The target was the YjbR protein from Asticcacaulis, possibly a single domain of it.

Target sequence: MVDSALVHELVAVLPGAINDSTPERLIFSVRGRGFAWTFMQRDTPKQKRWPNRDVLAVSCPLDHKELLIEAAPDIFFDDAHYRGYPAVLVRLPAISADELANLLARAHAMQLNKPLKPKRPRQ

Starting nanobody, numbered sequentially rather than by an antibody scheme: QVQLQESGGGLVQAGGSLRLSCKASGITSSISAITWYRQAPGKERELVALILSSGLIITVDSVKGRFTISRDNVQNTVYLEMNNLKPEDTAVYYCNALDGVLSLHYWGQGTQVTVSS

Computed backbone of the complex, before any changes:
């Protein structure tokens, strides 16, 4: 249902979004802060991580991440690598375009609205 | 050059309705999306609804079921029908056109919507 072409279209409408994606990996940021990217999966401890193109990591607050997973575990999930990290894993074949667009817009706004770190004065 | 002009804003009581218009000129085939944003006082500009050139329509959760985006290609106008308005919908509403080839956003000047309780 949702493929990488649609993800690109949904991100393109978000002002200031930077697309650093490759054919293998989606990579999106705003103001230098990542808000969505392809999940790098590891199936066993010895295996090199590989880009799972069916799973998008999307920035979100930890309390919202927990609510999403509880409400729709067939769409949203966590990984041990992401425990305590403010991003949720999304199964692209399971999510609707409408839901993904809302999630991406929230992730973009979250990163866009973070306070800038004060620059150290130059001497 | 793409130019956008919003209209249809105003003062309305809670529960009321407004229809915003975004009249476009200079539209080219490279325009891939028209989007409505809003900005409330003291807040950042936020996405409200969009329509892709493919016809796909997206509306954010906070306004879903109350706001409807539509397009009239003869008039080169995109509409935002806003129903069951709430005080939290008070904002300046902006229309945005994305040139998908150039990765450029064009903005209108905005139209004020004020919802009194």
């Amino acid at each position: 249902m949702v493929d990488s072409a649609l993800v690109h279209e949904l991100v393109a409408v978000l002002p200031g979004a930077i697309n650093d994606s490759t054919p293998e990996r989606l990579i999106f940021s705003v103001r230098g802060r990542g808000f969505a990217w392809t999940f790098m999966q590891r199936d066993t401890p010895k295996q090199k991580r590989w880009p799972n193109r069916d799973v998008l990591a999307v920035s979100c607050p930890l309390d919202h991440k927990e609510l999403l997973i509880e409400a729709a575990p067939d769409i949203f999930f966590d990984d041990a690598h992401y425990r305590g990290y403010p991003a949720v894993l999304v199964r692209l074949p399971a999510i609707s375009a409408d839901e993904l667009a809302n999630l991406l817009a929230r992730a973009h706004a979250m990163q866009l609205n973070k306070p800038l770190k004060p620059k150290r004065p130059r001497q | 050059q793409v130019q956008l002009q919003e209209s249809g804003g105003g003062l309305v009581q809670a529960g009321g309705s407004l229809r915003l218009s975004c009249k476009a000129s200079g539209i080219t085939s490279s325009i891939s999306a028209i989007t409505w944003y809003r900005q409330a006082p003291g807040k950042e500009r936020e996405l409200v609804a969009l329509i892709l050139s493919s016809g796909l329509i997206i509306t954010v959760d906070s306004v879903k079921g109350r706001f409807t985006i539509s397009r009239d290609n003869v008039q080169n106008t995109v509409y935002l029908e806003m129903n069951n308005l709430k005080p939290e919908d008070t904002a300046v509403y902006y229309c945005n056109a994305l040139d998908g080839v150039l990765s450029l956003h064009y903005w209108g000047q905005g139209t004020q919507v004020t919802v009194s309780s």

Every structure here was computed, and every statement about binding was inferred from those structures rather than measured.

## Mutant 1: Leu56Pro

With Leu56Pro, the nanobody was predicted to bind less readily than the starting design, which remained the incumbent, the best design so far. Leu56 in CDR2 had grazed the target's Leu6 and Ala97, whereas proline made no consistent contact. The binder's Ser54 gained a hydrogen bond to target Glu9, but this apparently did not make up for removing a peripheral hydrophobic side chain and constraining the loop.

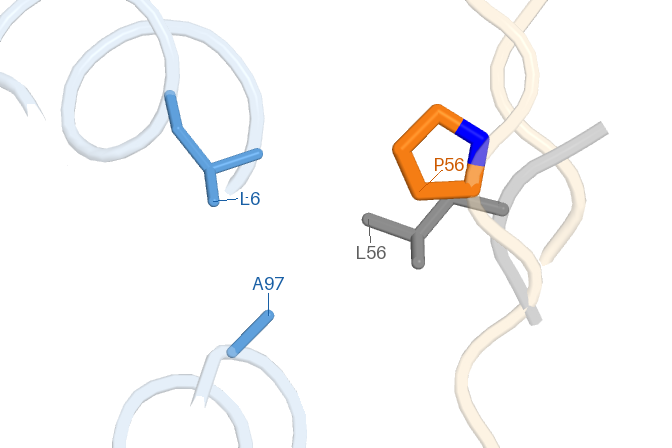
Leu56Pro beside target Leu6 and Ala97, with the old side chain in gray, the new one in orange and target residues in blue. In every panel, a dashed line is a polar contact in that particular model; a bond that most other predictions lack is treated as absent in the text.

## Mutant 2: Ile57Arg

Predicted binding strength for Ile57Arg was higher than for the incumbent, and the substitution was carried forward. The contacts did not explain this. Ile57 in CDR2 had only brushed target Asp98, and arginine formed no lasting contact at all. A positive charge in the neighborhood of that aspartate may have helped, but no salt bridge appeared.

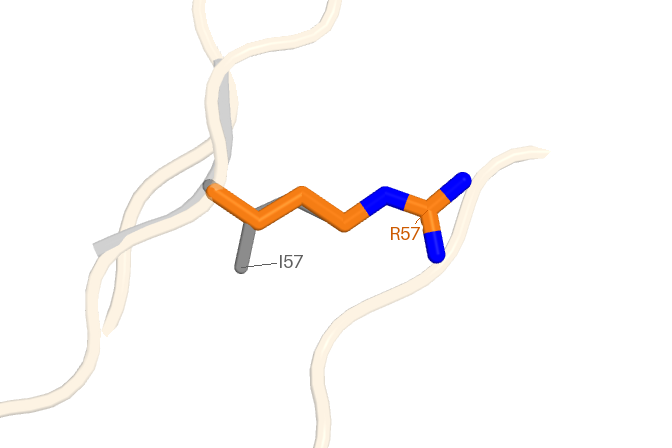
Ile57Arg, with no target residue close enough to be drawn.

## Mutant 3: Thr35Ser

Thr35Ser was a predicted loss for binding. Both threonine and serine at this CDR1 position lay at the margin of contact with target Val13. Elsewhere, the binder's Asp61 came close to target Asp98, an unfavorable pairing of like charges. That approach or the missing methyl group may have contributed, though neither was a clear cause.

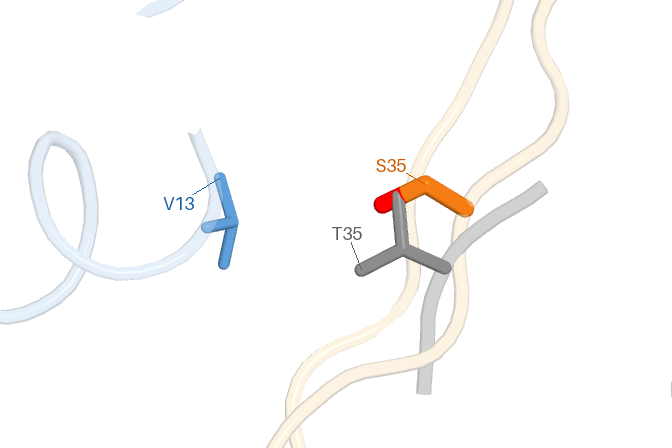
Thr35Ser next to target Val13.

## Mutant 4: Leu52Ile

In the predictions, Leu52Ile appeared to compromise binding. Isoleucine rested against target Glu9, as leucine had in this CDR2 position. The binder's Leu47, Ile58 and His105 picked up contacts with target Ala105, Ala97 and Pro15, respectively, but its Thr59 lost a backbone hydrogen bond to target Asn102. Moving the side-chain branch nearer the backbone may have shifted how the nanobody sat.

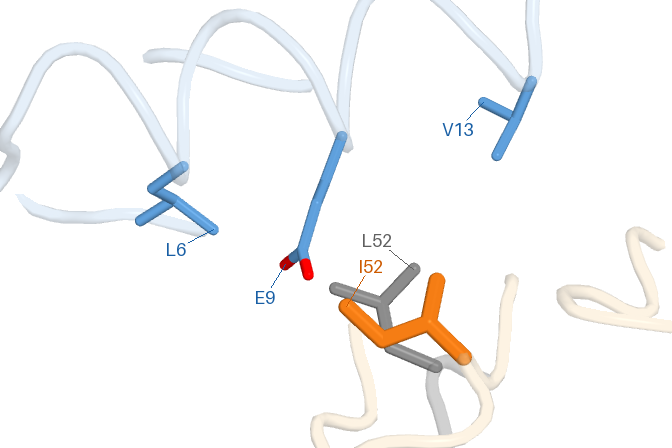
Leu52Ile with target Leu6, Glu9 and Val13.

## Mutant 5: Ile58Met

The modelled interaction of Ile58Met lost strength against the incumbent. Ile58 in CDR2 had lain across the target's helical residues Asp98 and Ala101, and methionine kept only the contact with Ala101. A compact, branched side chain probably covered this patch better than a longer, flexible one.

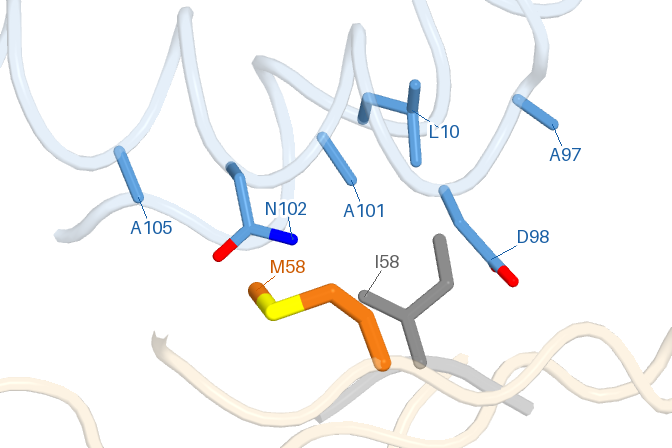
Ile58Met among target Leu10, Ala97, Asp98, Ala101, Asn102 and Ala105.

## Mutant 6: His105Ile

With His105Ile, the nanobody was expected to bind far less readily. His105 in CDR3 had hydrogen-bonded to the backbone of target Ala12 while leaning on Val13. The mutant could not be placed reliably on the target, so its contacts were unknown. Isoleucine has neither a ring nor a side-chain hydrogen-bond donor, and either absence could have mattered.

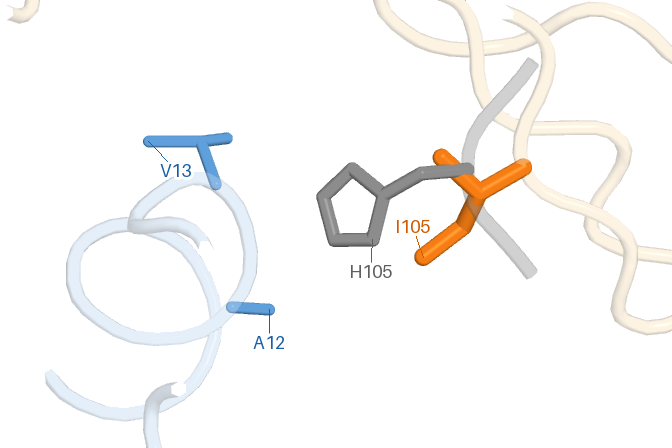
His105Ile laid onto the earlier design's pose, beside target Ala12 and Val13.

## Mutant 7: Leu98Phe

Computed binding strength for Leu98Phe was lower than for the incumbent. Leu98 in CDR3 had covered target Ala12 and Val13, but phenylalanine contacted only Ala12. The backbone hydrogen bond from the binder's Thr59 to target Asn102 also disappeared. The rigid ring seemed to fit this small aliphatic patch less well, despite offering more hydrophobic surface.

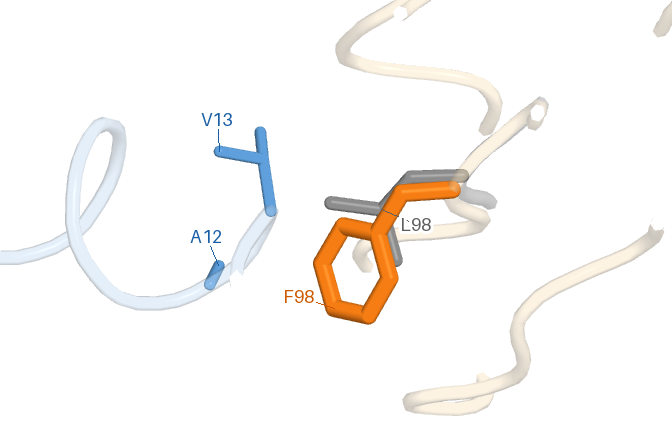
Leu98Phe with target Ala12 and Val13.

## Mutant 8: Leu52Met

Leu52Met was a loss for predicted binding. Methionine preserved the contact with target Glu9, but the binder's Thr59 and Asp61 both lost their backbone hydrogen bonds to target Asn102, and Asp61 no longer nestled against it. As with isoleucine, a conservative change at position 52 was felt elsewhere, suggesting that leucine's shape helped set the angle of approach.

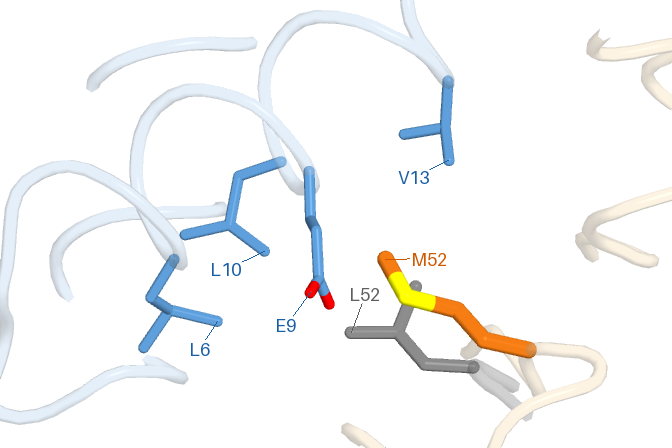
Leu52Met with target Leu6, Glu9, Leu10 and Val13.

## Mutant 9: Ala33Asp

By the calculation, Ala33Asp appeared to compromise binding severely. Ala33 in CDR1 had been just within reach of target Val13, and the mutant yielded no dependable bound structure. Aspartate would have put a charge beside a hydrophobic side chain and near the acidic target Glu9, plausibly incurring both desolvation and repulsion.

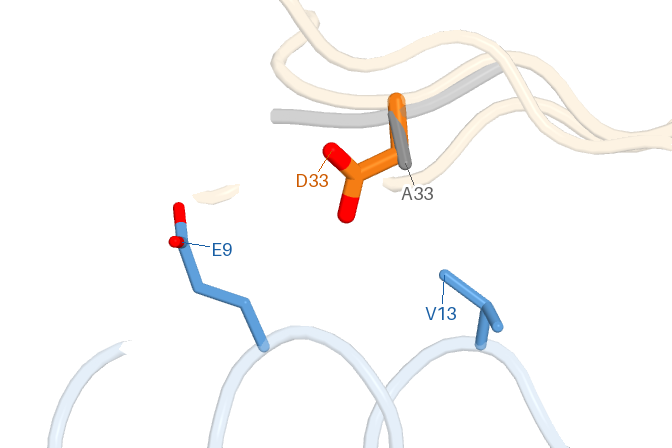
Ala33Asp laid onto the earlier design's pose, near target Glu9 and Val13.

## Mutant 10: Leu50Phe

The predicted interaction of Leu50Phe gained strength over the incumbent, and phenylalanine was kept alongside Arg57. In the incumbent, Leu50 of CDR2 had only skimmed target Val13. The ring settled against target Leu10, Val13 and Ala101, apparently filling a hydrophobic space between helices that leucine had left partly empty. The binder's His105 also gained contact with target Pro15, while its Leu98 lost contact with Val13.

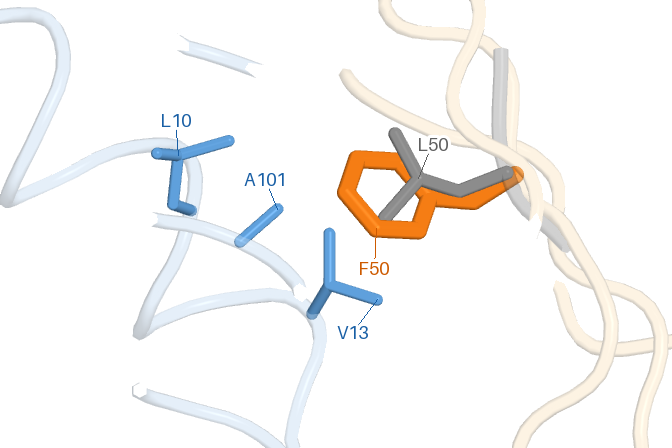
Leu50Phe with target Leu10, Val13 and Ala101.

## Mutant 11: Leu52Pro

With Leu52Pro, the nanobody was predicted to bind much less readily. Proline still met target Glu9, the binder's Ser53 gained a hydrogen bond to that glutamate, and its Leu47 reached target Val13. However, the binder's Thr35, Glu44 and Ile58 lost their respective contacts with target Val13, Asn113 and Asp98. Such scattered changes suggested that proline had altered CDR2 enough to reseat the whole nanobody.

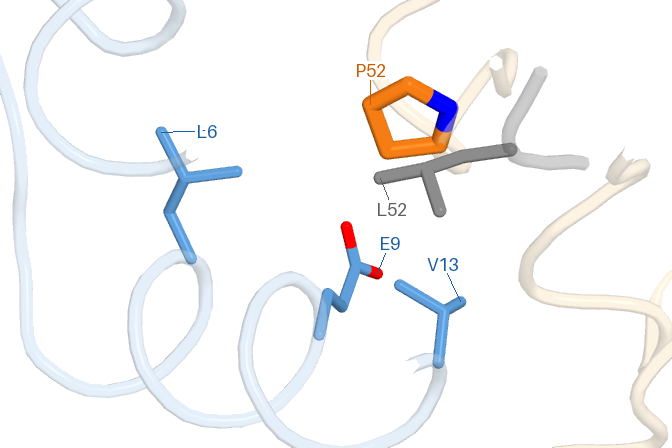
Leu52Pro with target Leu6, Glu9 and Val13.

## Mutant 12: Leu98Gly

Modelled binding strength for Leu98Gly was lower than for the incumbent. Glycine gave up leucine's remaining contact, with target Ala12, and may also have loosened CDR3. Since phenylalanine had fared worse too, this position seemed to suit a medium-sized aliphatic side chain.

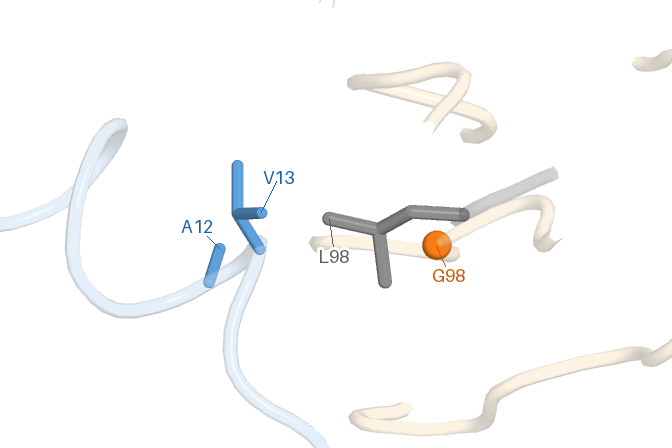
Leu98Gly beside target Ala12 and Val13.

## Mutant 13: Leu52His

Leu52His was a large predicted loss for binding. Histidine kept the contact with target Glu9 and added a hydrogen bond to it. Meanwhile, the binder's Thr59 and Asp61 lost their backbone hydrogen bonds to target Asn102, and its Glu44 left target Asn113. The new local bond apparently came at the expense of the wider fit.

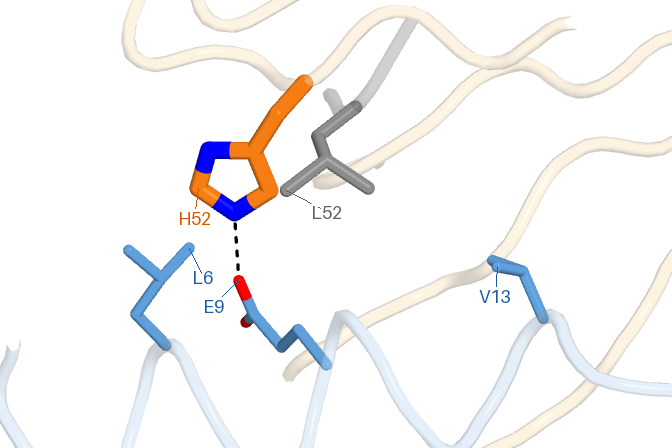
Leu52His with target Leu6, Glu9 and Val13.

## Mutant 14: His105Tyr

In the models, His105Tyr appeared to boost binding, and it joined Phe50 and Arg57 in the incumbent. Tyrosine retained the hydrogen bond to the backbone of target Ala12 but gave up histidine's contacts with Val13 and Pro15.

The rest of the interface adjusted. The binder's framework residues Tyr37 and Leu47 closed onto target Val13, and its Glu44 moved from target Asn113 to Leu112. The binder's Thr35 and Trp107 lost contact with target Val13 and Pro15, respectively. The longer side chain may have allowed better seating of the framework while preserving the bond that isoleucine could not have made.

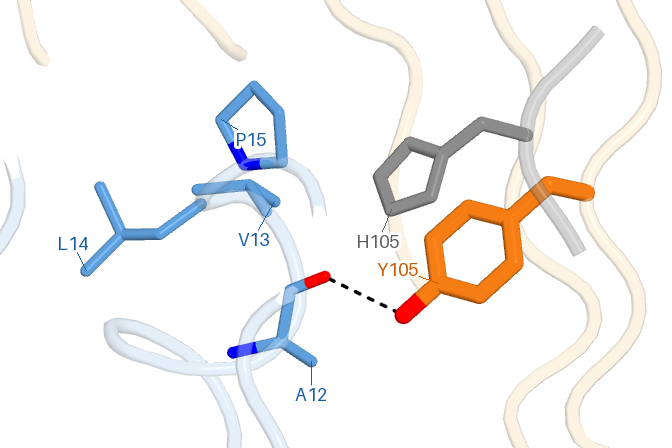
His105Tyr with target Ala12, Val13, Leu14 and Pro15.

## Mutant 15: Phe50Leu

The computed interaction of Phe50Leu lost a great deal of strength against the incumbent. Phe50 had been resting on target Leu10 and Val13, and the restored leucine made only glancing contact with Val13. This reversion showed that the preference for the ring persisted with Tyr105 present, most likely because leucine could not fill the same space.

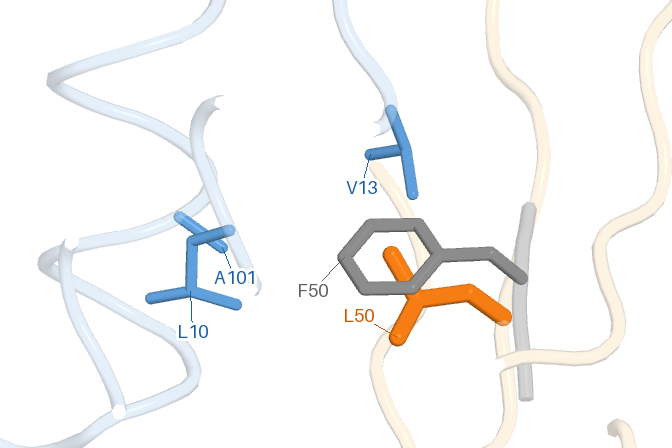
Phe50Leu with target Leu10, Val13 and Ala101.

## Mutant 16: Leu56Arg

With Leu56Arg, the nanobody was expected to bind far less readily. Arginine made fuller contact with target Leu6 and Ala97 than leucine had, but the salt bridge between the binder's Lys64 and target Asp98 was lost. A long, charged residue against these nonpolar side chains may have disturbed that edge of the interface. Taken with proline, it suggested that leucine's light hydrophobic contact suited the position.

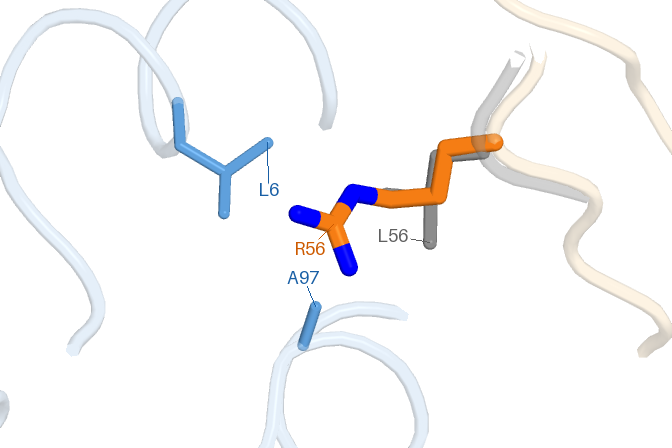
Leu56Arg beside target Leu6 and Ala97.

## Mutant 17: Leu52Arg

Predicted binding strength for Leu52Arg was far lower than for the incumbent. Leucine's neighbor on the target, Glu9, might have seemed a natural salt-bridge partner, but the mutant had no trustworthy placement on the target. As with the earlier substitutions here, fit probably mattered more than polar complementarity.

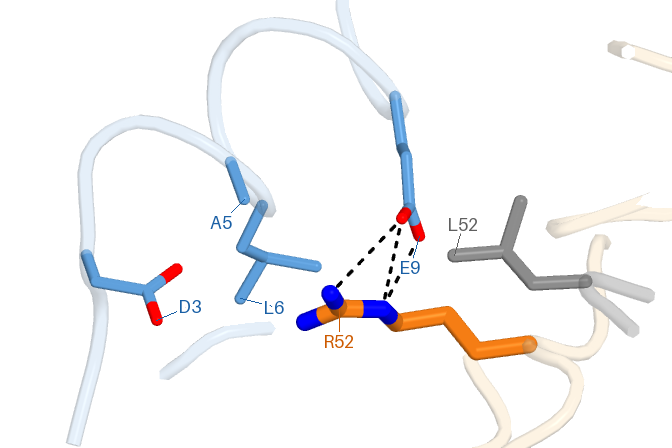
Leu52Arg with target Asp3, Ala5, Leu6 and Glu9.

## Mutant 18: Leu52Tyr

Leu52Tyr was a major loss for modelled binding. The predicted complex was again too uncertain to show what replaced leucine's contact with target Glu9. The ring may have been too bulky, although size could not be the whole story at a position where isoleucine and proline had also fared worse. Leucine's particular shape remained the simplest explanation.

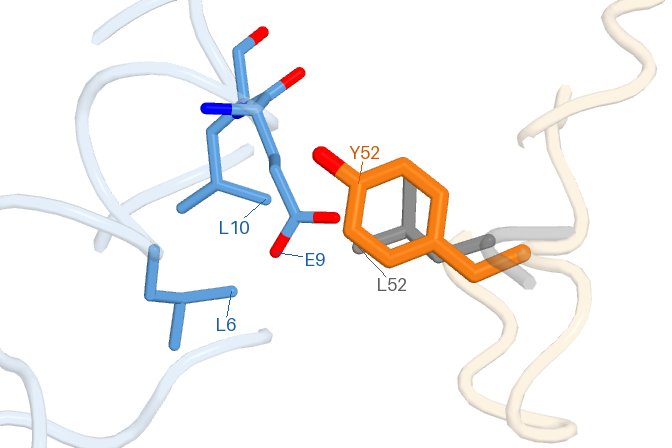
Leu52Tyr laid onto the earlier design's pose, near target Leu6, Glu9 and Leu10.

## Mutant 19: Phe50Gly

By prediction, Phe50Gly appeared to compromise binding heavily. Glycine removed the ring that had lain against target Leu10 and Val13, and no credible bound arrangement emerged. This agreed with the leucine reversion: the hydrophobic space probably needed a large side chain to fill it.

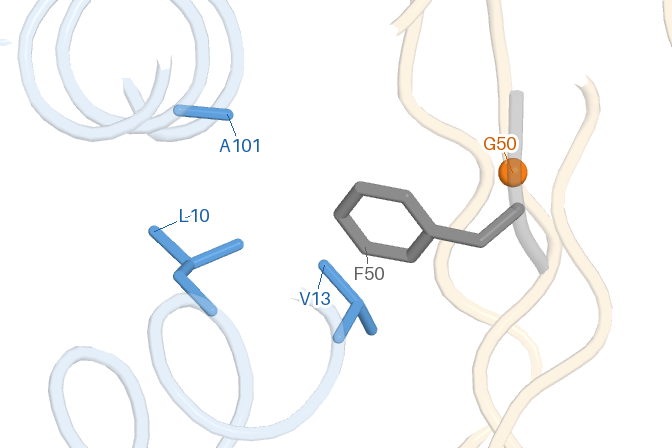
Phe50Gly with target Leu10, Val13 and Ala101.

## The final design and the target's preferences

The best design overall was Leu50Phe+Ile57Arg+His105Tyr. It was predicted to bind far better than the starting nanobody, and its interface was modelled with confidence.

Final sequence: QVQLQESGGGLVQAGGSLRLSCKASGITSSISAITWYRQAPGKERELVAFILSSGLRITVDSVKGRFTISRDNVQNTVYLEMNNLKPEDTAVYYCNALDGVLSLYYWGQGTQVTVSS

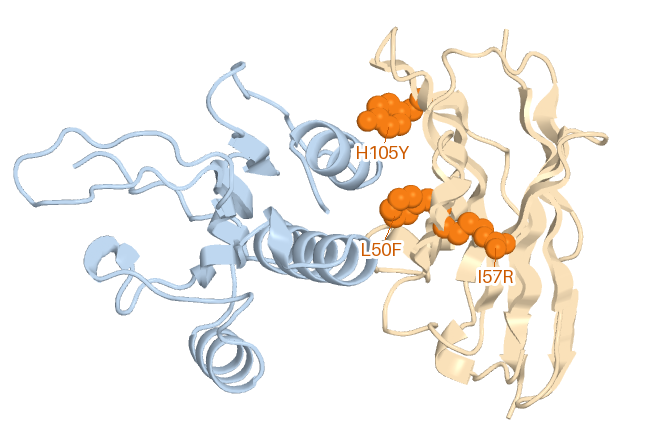
The whole final complex, with the target in pale blue, the binder in pale orange and the side chains that differ from the start as orange spheres.

The predictions favored a binder that covered the hydrophobic helical surface around target Val13. Phenylalanine at binder position 50 supplied a large ring against Leu10 and Val13, supported by framework Leu47 and Tyr37. Tyr37 also hydrogen-bonded to the Val13 backbone and met Pro15 in the adjoining target loop. In CDR3, the models preferred leucine at 98 against target Ala12, and at 105 a ring able to hydrogen-bond to the Ala12 backbone, with tyrosine ahead of histidine.

Around this core, they favored keeping the binder's Leu52 against target Glu9, Ile58 across Asp98 and Ala101, and Leu56 near Leu6 and Ala97, along with Ala33 and Thr35 in CDR1. Arginine was preferred to isoleucine at binder position 57, for reasons the contacts left open. At the polar edge, the binder's Thr59 and Asp61 made backbone hydrogen bonds to target Asn102, and its Asp61 and Lys64 formed salt bridges with target Arg106 and Asp98, respectively, although Asp61 also lay close to the like charge of Asp98. These polar residues were never substituted, but losing the Asn102 bonds or the Lys64 bridge repeatedly accompanied weaker predicted binding.

The predictions argued against shrinking binder position 50, removing the polar ring at 105, placing an acid at 33 or arginine at 56, and putting proline at 52 or 56. Every replacement tried for Leu52 was disfavored, even those that could pair with target Glu9. An added contact was favored only when the rest of the nanobody still sat well on the target.